Student: The target is the sporulation protein YqfC from Clostridium, or possibly one domain of it: MDGKLNRTREAVADTLGIPLEVALDIPKIIIDGNYQIVIENHKGLIVFDENMVVVNSKVGSITLKGRDFKVLFIGGNTLTIGGILESVGYGSNEN

The starting design is a nanobody, numbered sequentially along its chain: QVQLAETGGGLVQPGGARTLSCAASESISGLSAMGWYRQAPGKPRELVAEIYSDGETLYGDSLKGRFTISRDNAANTVNLQMNNLAPEDTALYYCNAFLLRGGAWRLYWGQGTQVTVSS

Structure prediction before any mutation:
Amino acid sequence: MDGKLNRTREAVADTLGIPLEVALDIPKIIIDGNYQIVIENHKGLIVFDENMVVVNSKVGSITLKGRDFKVLFIGGNTLTIGGILESVGYGSNEN
Amino acid sequence: QVQLAETGGGLVQPGGARTLSCAASESISGLSAMGWYRQAPGKPRELVAEIYSDGETLYGDSLKGRFTISRDNAANTVNLQMNNLAPEDTALYYCNAFLLRGGAWRLYWGQGTQVTVSS
Repeated sequence: MDGKLNRTREAVADTLGIPLEVALDIPKIIIDGNYQIVIENHKGLIVFDENMVVVNSKVGSITLKGRDFKVLFIGGNTLTIGGILESVGYGSNEN
Repeated sequence: QVQLAETGGGLVQPGGARTLSCAASESISGLSAMGWYRQAPGKPRELVAEIYSDGETLYGDSLKGRFTISRDNAANTVNLQMNNLAPEDTALYYCNAFLLRGGAWRLYWGQGTQVTVSS
């Protein structure tokens, strides 16, 4: 399993001309409907409550907003969250 | 409810070692995750180390294998062994715990313990 994910990131890195270490270290968010979210390659969990989840990442903070958030899995650098997702945002931008 | 108390901070010389301890007010057996974060002035809080209930660990990117997290169930603590300390390790070190309480997952933070590395 892990080898196949790494090969996909390697292929994307070659195609886009980005360093492999960057491609392997950036976060990936997988969203199924609005009821399950997987965050891979996060750099620490900062906030978790029923309405908001904040993790750090190589590209800044990632904020999930919603309702009834609960953990389905946490381990390594992967976090799987159930609940009702309303929005996903990156970091505090000046935008 | 759950209270976390950090100890072990202080002044240390470059190249030195120090162990931080985090004592929890409730048993940590069967807990999902406990860890250490740090914050230097003017910088965001960053992960240092996390240990999960299955014994798996996660370390921050900049530590170069100098730090080791461990759980001591007899002492009800999670410990951070820091070796070969450098000035860039100077920070306020926070313990946290991510626990299932009352049917909900809760993230608890300690108040922090200062580690200062200076010659």

How does it sit on the target?

Tutor: All the structures and binding effects we discuss are computed, and none is measured. From the nanobody's CDR3, Phe98, Trp105 and Leu107 cover a hydrophobic surface made of the target's Leu45, Ile46, Val47, Phe48, Val71 and Ile74. From CDR2, Tyr52, Glu56 and Leu58 lie along target residues Ile74 to Asn77. In the framework, Tyr37 hydrogen-bonds to the backbone of the target's Leu45, and Asp61 forms a salt bridge with its Lys43.

Student: Take that design as the parent sequence, to be replaced whenever a variant beats it. Which binds more strongly, the parent or Leu58→Val/Leu107→Val?

Tutor: The parent is predicted to bind more strongly. Its Leu58 touches the target's Asn77, and Leu107 rests on Ile46 and Val47. With both shortened, the variant has no reliable placement. Valine may lack the reach, but this pair cannot tell us at which site.

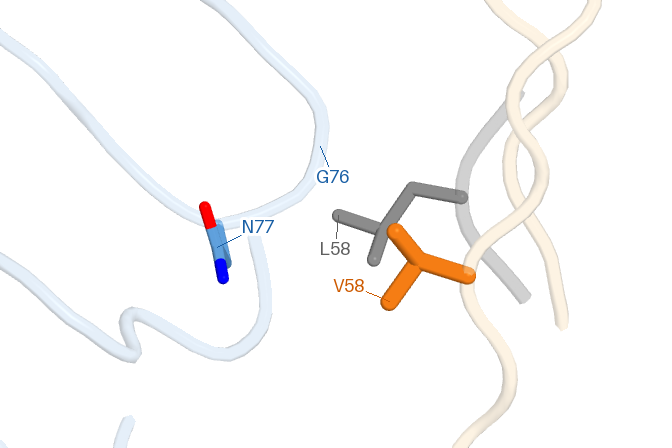
Leu58→Val beside the target's Gly76 and Asn77, with the old side chain gray, the new one orange and target residues blue. Only one of the repeated predictions is pictured each time, with dashes for its possible hydrogen bonds; the text counts only contacts that most of the models share.

Student: With Leu58→Val/Ala104→Lys, does binding drop?

Tutor: No, predicted binding climbs, and this becomes the parent sequence. Val58 meets the target's Gly76, where leucine met Asn77. Ala104 had no steady contact, whereas Lys104 forms a salt bridge with the target's Glu50. The binder's Trp109 also gains a hydrogen bond to the Ile46 backbone. The charge pair is a plausible contributor, though neither mutation is isolated. Since Val58 is acceptable here, suspicion for the previous result falls on Val107.

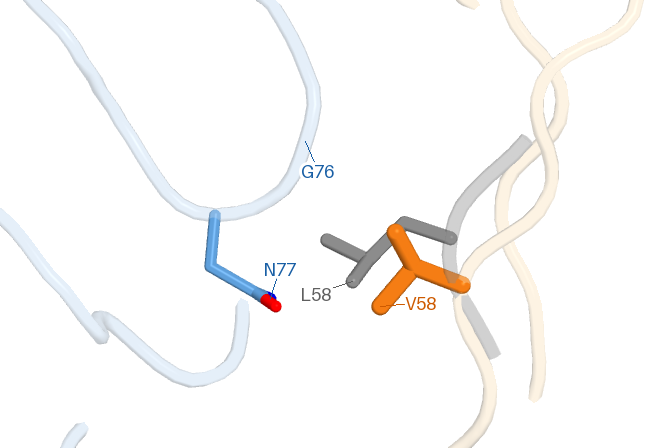
Leu58→Val with the target's Gly76 and Asn77.

Student: Would Leu107→Trp make a stronger or weaker binder?

Tutor: Much weaker, by prediction. In the parent, Leu107 lies against the target's Leu45, Ile46 and Val47, while the variant finds no convincing fit. Tryptophan is hydrophobic too, so its large, rigid ring is the likely problem.

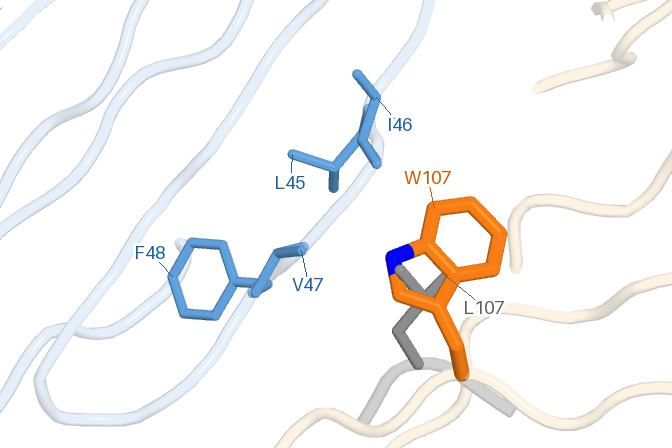
Leu107→Trp with the target's Leu45, Ile46, Val47 and Phe48.

Student: How does Ser32→Leu rank against the parent?

Tutor: The variant appears stronger in the model and is carried forward. Ser32, in CDR1, made no lasting contact. Leucine reaches the target's Val71 and Ile74, probably burying more of that nonpolar surface than a small polar side chain can.

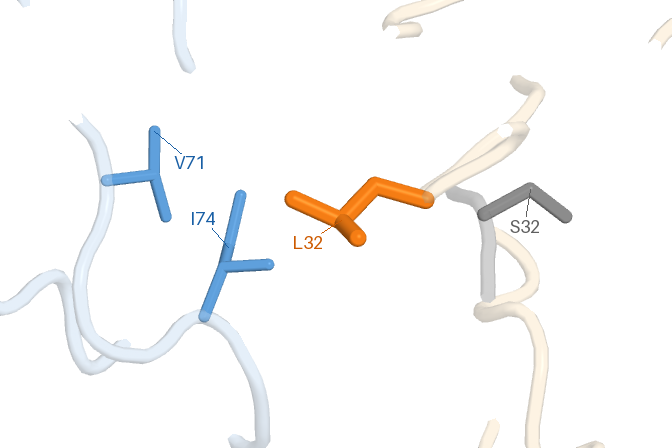
Ser32→Leu with the target's Val71 and Ile74.

Student: Does Gly30→Ser cost any binding?

Tutor: No, predicted binding holds steady, and the parent stays. Neither glycine nor serine at this CDR1 position keeps contact with the target, so the added hydroxyl seems to have nothing there to engage.

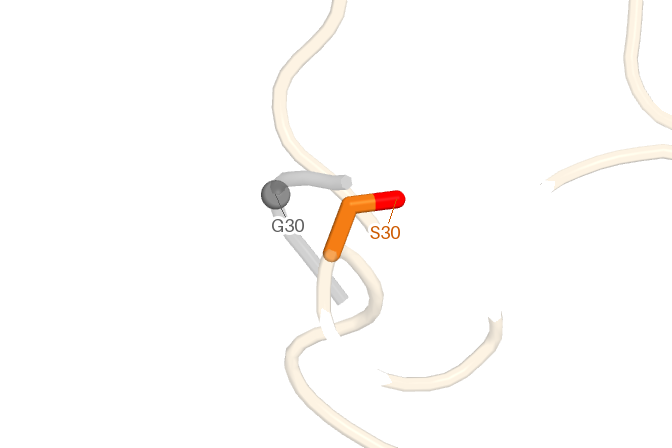
Gly30→Ser, with no target residue near enough to be drawn.

Student: Would you call Tyr52→Ala stronger or weaker?

Tutor: Far weaker, according to the prediction. Tyr52 covers the target's Ile74 and Gly75, and with alanine the model cannot place the binder dependably. Glycine leaves its backbone open to a neighbouring side chain, and a methyl group is probably too short to take advantage.

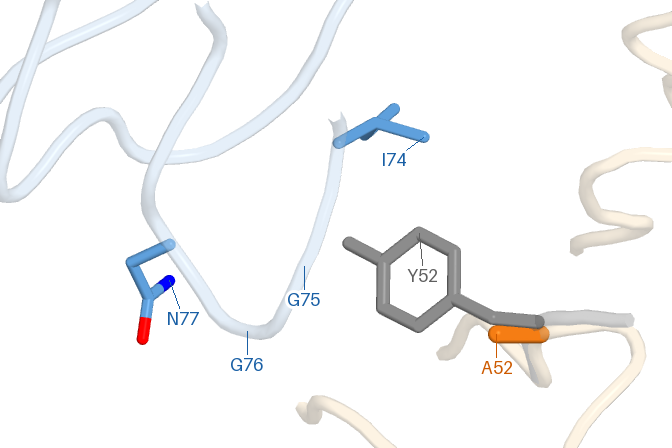
Tyr52→Ala with the target's Ile74, Gly75, Gly76 and Asn77.

Student: Which comes out ahead, Tyr52→Lys/Phe98→His or the parent?

Tutor: The parent, by a wide computed margin. Besides Tyr52 on Ile74 and Gly75, it has Phe98 among the target's Leu45, Phe48, Val71 and Ile74. The variant has no settled arrangement. Burying a charge or a polar ring on this surface could be costly, and either mutation might be responsible.

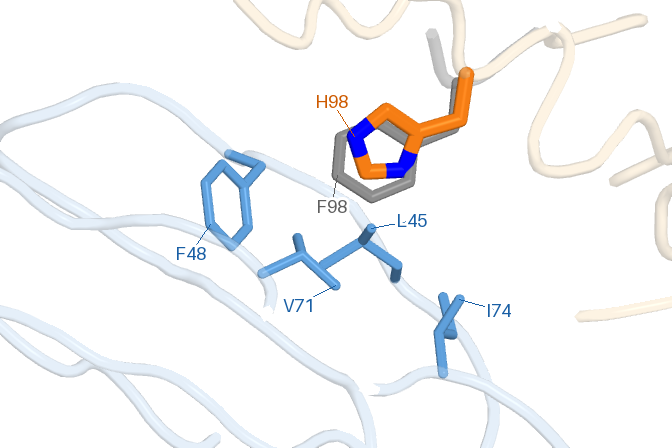
Phe98→His, with the variant laid onto the earlier design's pose, near the target's Leu45, Phe48, Val71 and Ile74.

Student: Does binding fall with Leu32→Phe?

Tutor: Yes, it is predicted to fall, so leucine stays. Leu32 touches both Val71 and Ile74 on the target, but phenylalanine keeps only Ile74. A flat ring may follow this surface less well than a flexible aliphatic chain.

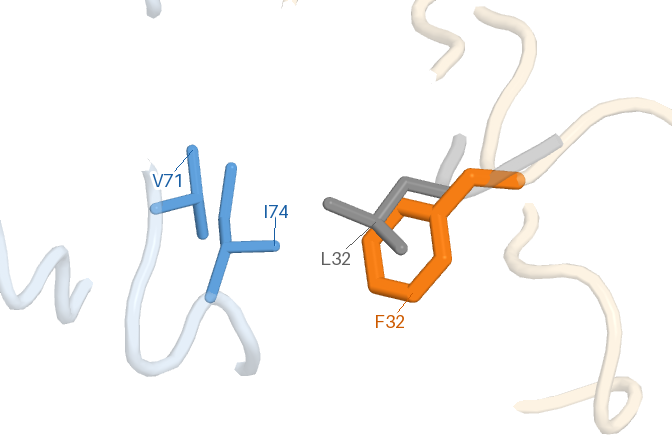
Leu32→Phe with the target's Val71 and Ile74.

Student: What would Phe98→Leu give, a stronger or weaker binder?

Tutor: A much stronger one in the prediction, and it is the new parent sequence. Leucine meets the same target residues as phenylalanine: Leu45, Phe48, Val71 and Ile74. The gains are nearby. The binder's Tyr37 now touches Leu45, and Leu107 both leans on Phe48 and forms a backbone-to-backbone hydrogen bond with it. I infer that the smaller side chain lets its neighbours settle closer.

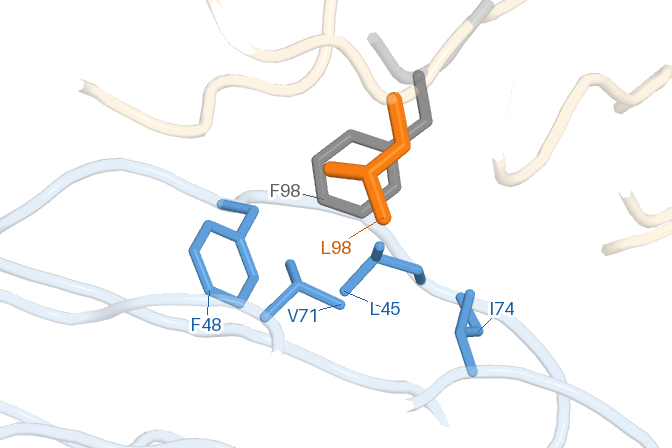
Phe98→Leu with the target's Leu45, Phe48, Val71 and Ile74.

Student: Rank Leu98→Met/Arg106→Tyr against that parent.

Tutor: The parent is expected to bind far more strongly. Its Leu98 sits in that hydrophobic cluster, while Arg106 only grazes the target's Phe48 and Asp49. The variant yields no trustworthy complex. Methionine might fit poorly, or tyrosine might disturb CDR3, and we cannot separate the two.

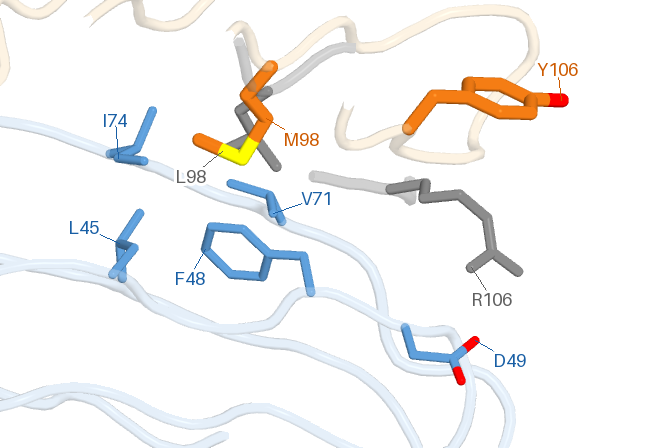
Leu98→Met/Arg106→Tyr with the target's Leu45, Phe48, Asp49, Val71 and Ile74.

Student: Is binding reduced by Leu98→Phe/Leu107→Gln?

Tutor: Yes, predicted binding drops sharply. This undoes the helpful mutation at 98 and puts a polar amide where Leu107 lines the target from Leu45 to Phe48. No clear binding mode remains. Earlier designs with Phe98 did have one, so glutamine probably adds damage of its own.

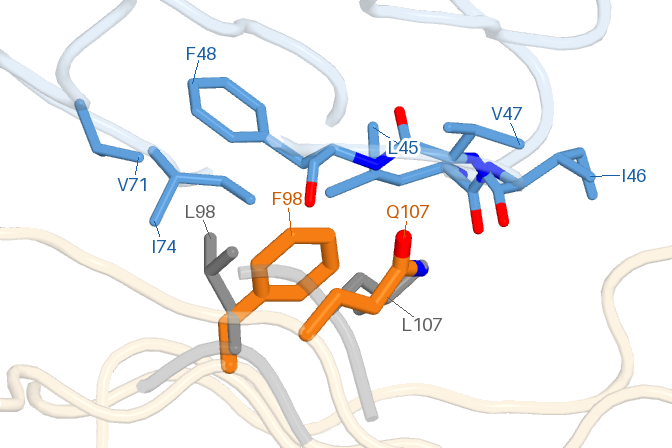
Leu98→Phe/Leu107→Gln, with the variant laid onto the earlier design's pose, near the target's Leu45 to Phe48, Val71 and Ile74.

Student: And Leu107→His alone, stronger or weaker?

Tutor: The model makes it much weaker. Leucine's contacts from Leu45 to Phe48 give way to an uncertain placement. Histidine could in principle make the same backbone hydrogen bond, which suggests that its polar ring is what suits this strand poorly.

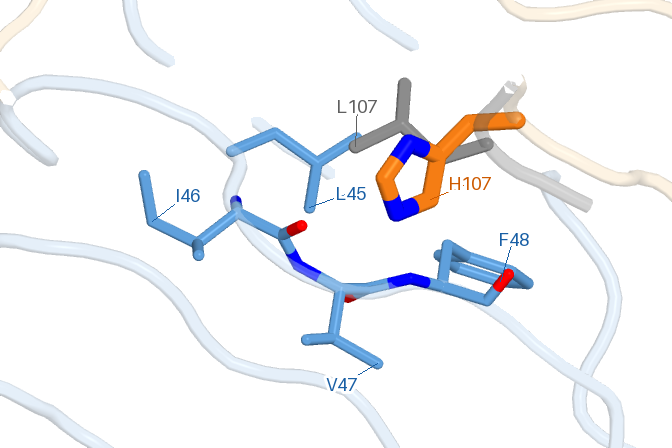
Leu107→His, with the variant laid onto the earlier design's pose, beside the target's Leu45, Ile46, Val47 and Phe48.

Student: Which binds better, Leu107→Ser or the parent?

Tutor: The parent is predicted to be far better, and the variant again lacks a dependable fit. Serine is too small to crowd the strand, but offers little to replace leucine's nonpolar contact. Taken with the other mutations here, this suggests a need for both hydrophobicity and the right shape.

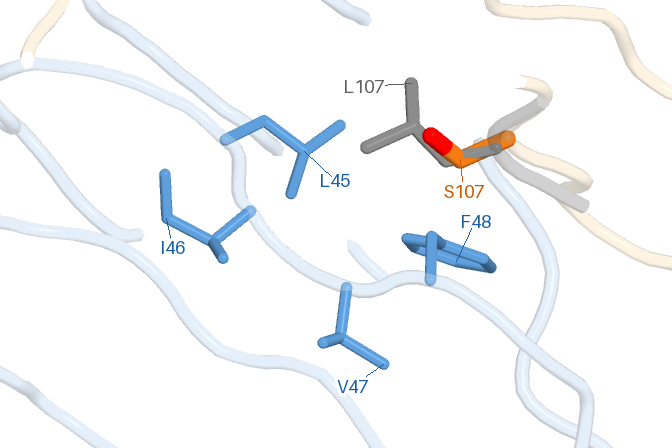
Leu107→Ser, with the variant laid onto the earlier design's pose, beside the target's Leu45, Ile46, Val47 and Phe48.

Student: Does Tyr52→Ile/Arg106→Thr lower binding?

Tutor: No, computed binding is about level, so the parent is kept. Isoleucine covers the target's Ile74 and Gly75 as tyrosine did, and the binder's Glu56 gains contact with Gly75. Thr106 brushes Phe48, where arginine brushed Asp49 too. Neither the ring at 52 nor the charge at 106 seems essential, though the mutations could offset each other.

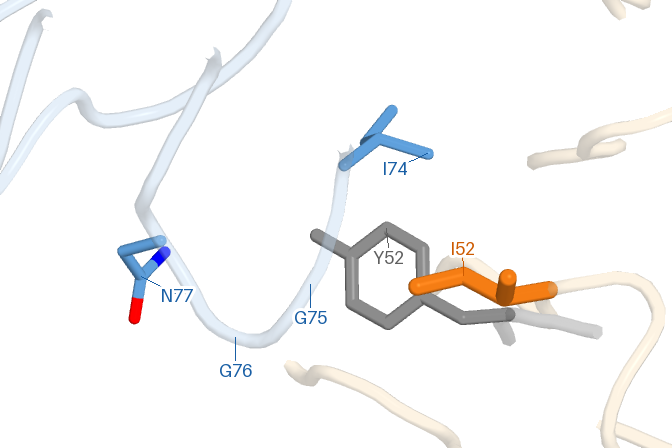
Tyr52→Ile with the target's Ile74, Gly75, Gly76 and Asn77.

Student: Would Tyr52→Trp strengthen or weaken it?

Tutor: It is predicted to weaken it greatly. Tyrosine lies against Ile74 and Gly75, but with tryptophan the binder's position is unresolved. Since alanine also fares badly, the site seems to have an upper size limit as well as a lower one.

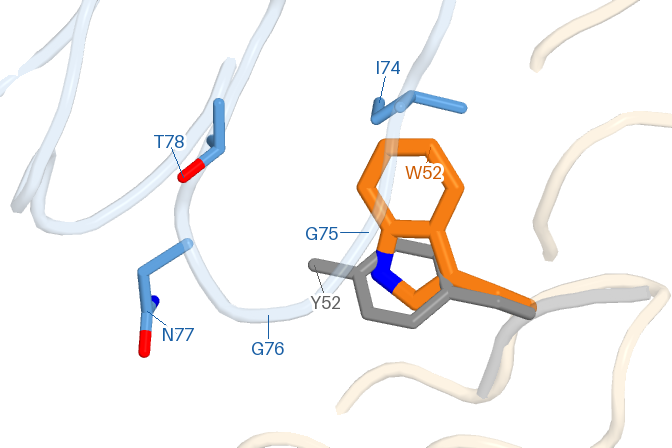
Tyr52→Trp, with the variant laid onto the earlier design's pose, near target residues Ile74 to Thr78.

Student: How does Tyr52→Trp/Glu56→Thr compare with the parent?

Tutor: The parent is far stronger in the model. Trp52 touches the target's His42 and Ile74 but leaves Gly75. Thr56 only skims Gly76 and Asn77, without glutamate's hydrogen bond to the Gly76 backbone. The binder's Leu47, Val58 and Leu98 also lose touch with Gly44, Gly76 and Val71, respectively. The bulky ring may be shifting the whole binder. Tryptophan alone is already very unfavorable, so threonine's share is unclear.

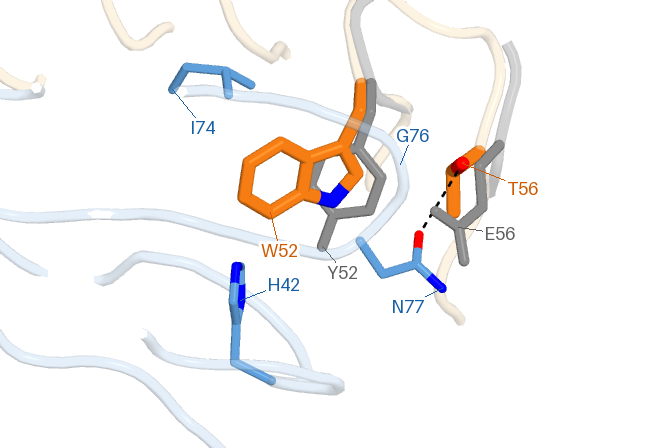
Tyr52→Trp/Glu56→Thr, with the old binder laid onto the new pose, near the target's His42, Ile74, Gly76 and Asn77.

Student: Does binding suffer with Leu32→Met?

Tutor: No, it is expected to stay about the same, and the parent stands. Methionine reaches the target's Val71 and Ile74 just as leucine does, although the binder's Leu47 loses contact with Gly44. Either flexible, nonpolar chain appears to serve.

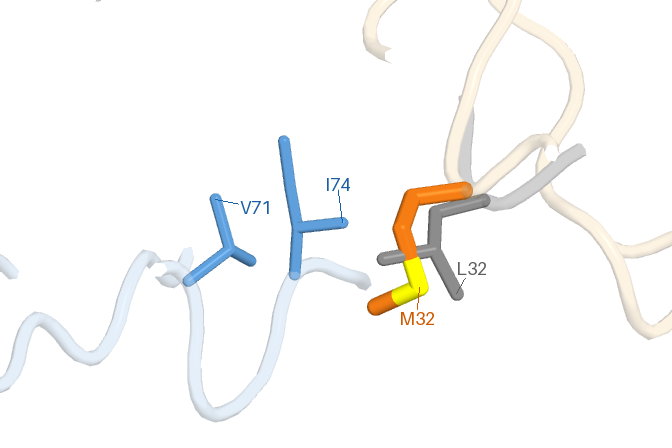
Leu32→Met with the target's Val71 and Ile74.

Student: Would Tyr52→Phe/Leu98→Ile be stronger or weaker?

Tutor: Far weaker, as predicted. The parent has Tyr52 on Ile74 and Gly75 and Leu98 in the hydrophobic cluster, but the variant cannot be placed with any assurance. The earlier Ile52 variant manages without a hydroxyl, so I suspect isoleucine's branching near the backbone at 98. Neither mutation is tested alone, however.

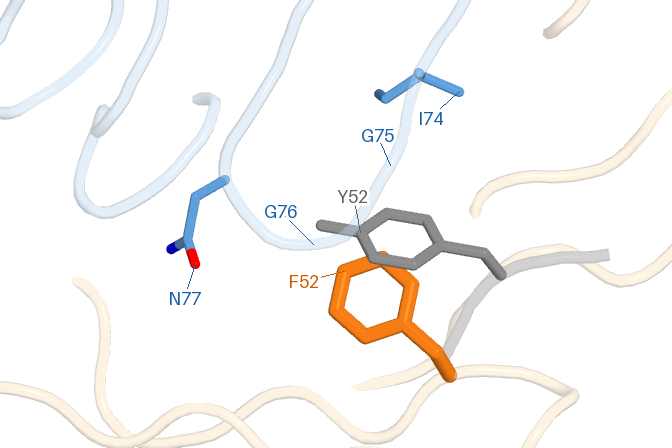
Tyr52→Phe with the target's Ile74, Gly75, Gly76 and Asn77.

Student: Which design is best overall?

Tutor: The one carrying Ser32→Leu/Leu58→Val/Phe98→Leu/Ala104→Lys. It is predicted to bind far more strongly than the starting design, with a well-defined modelled interface.

Its sequence is: QVQLAETGGGLVQPGGARTLSCAASESISGLLAMGWYRQAPGKPRELVAEIYSDGETVYGDSLKGRFTISRDNAANTVNLQMNNLAPEDTALYYCNALLLRGGKWRLYWGQGTQVTVSS

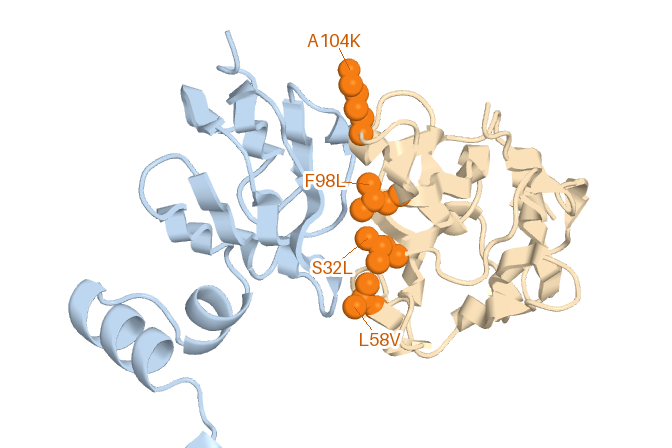
The whole final complex, with the target pale blue, the binder pale orange and the side chains that differ from the start as orange spheres.

Student: So what does this target want from a binder?

Tutor: The predictions favor medium-sized aliphatic side chains on its hydrophobic surface. Leucine is preferred at binder position 98, among the target's Leu45, Phe48, Val71 and Ile74, and at 107, along the strand beside Phe48. Position 32 takes leucine or methionine against Val71 and Ile74. Position 52 covers Ile74 and Gly75 with tyrosine, or with isoleucine when paired with Thr106.

Around that core, the best model keeps Trp105 on the target's Phe48, Lys70 and Val71, and Val58 on Gly76 and Asn77. The binder's Tyr37, Glu56 and Trp109 hydrogen-bond to the target backbone, while Asp61 pairs with the target's Lys43 and Lys104 with its Glu50. The individual value of these contacts is untested.

The predictions argue against small, polar or bulky replacements at 107, alanine or tryptophan at 52, and phenylalanine at 32 or 98. On this surface, they favor a close fit over a larger side chain.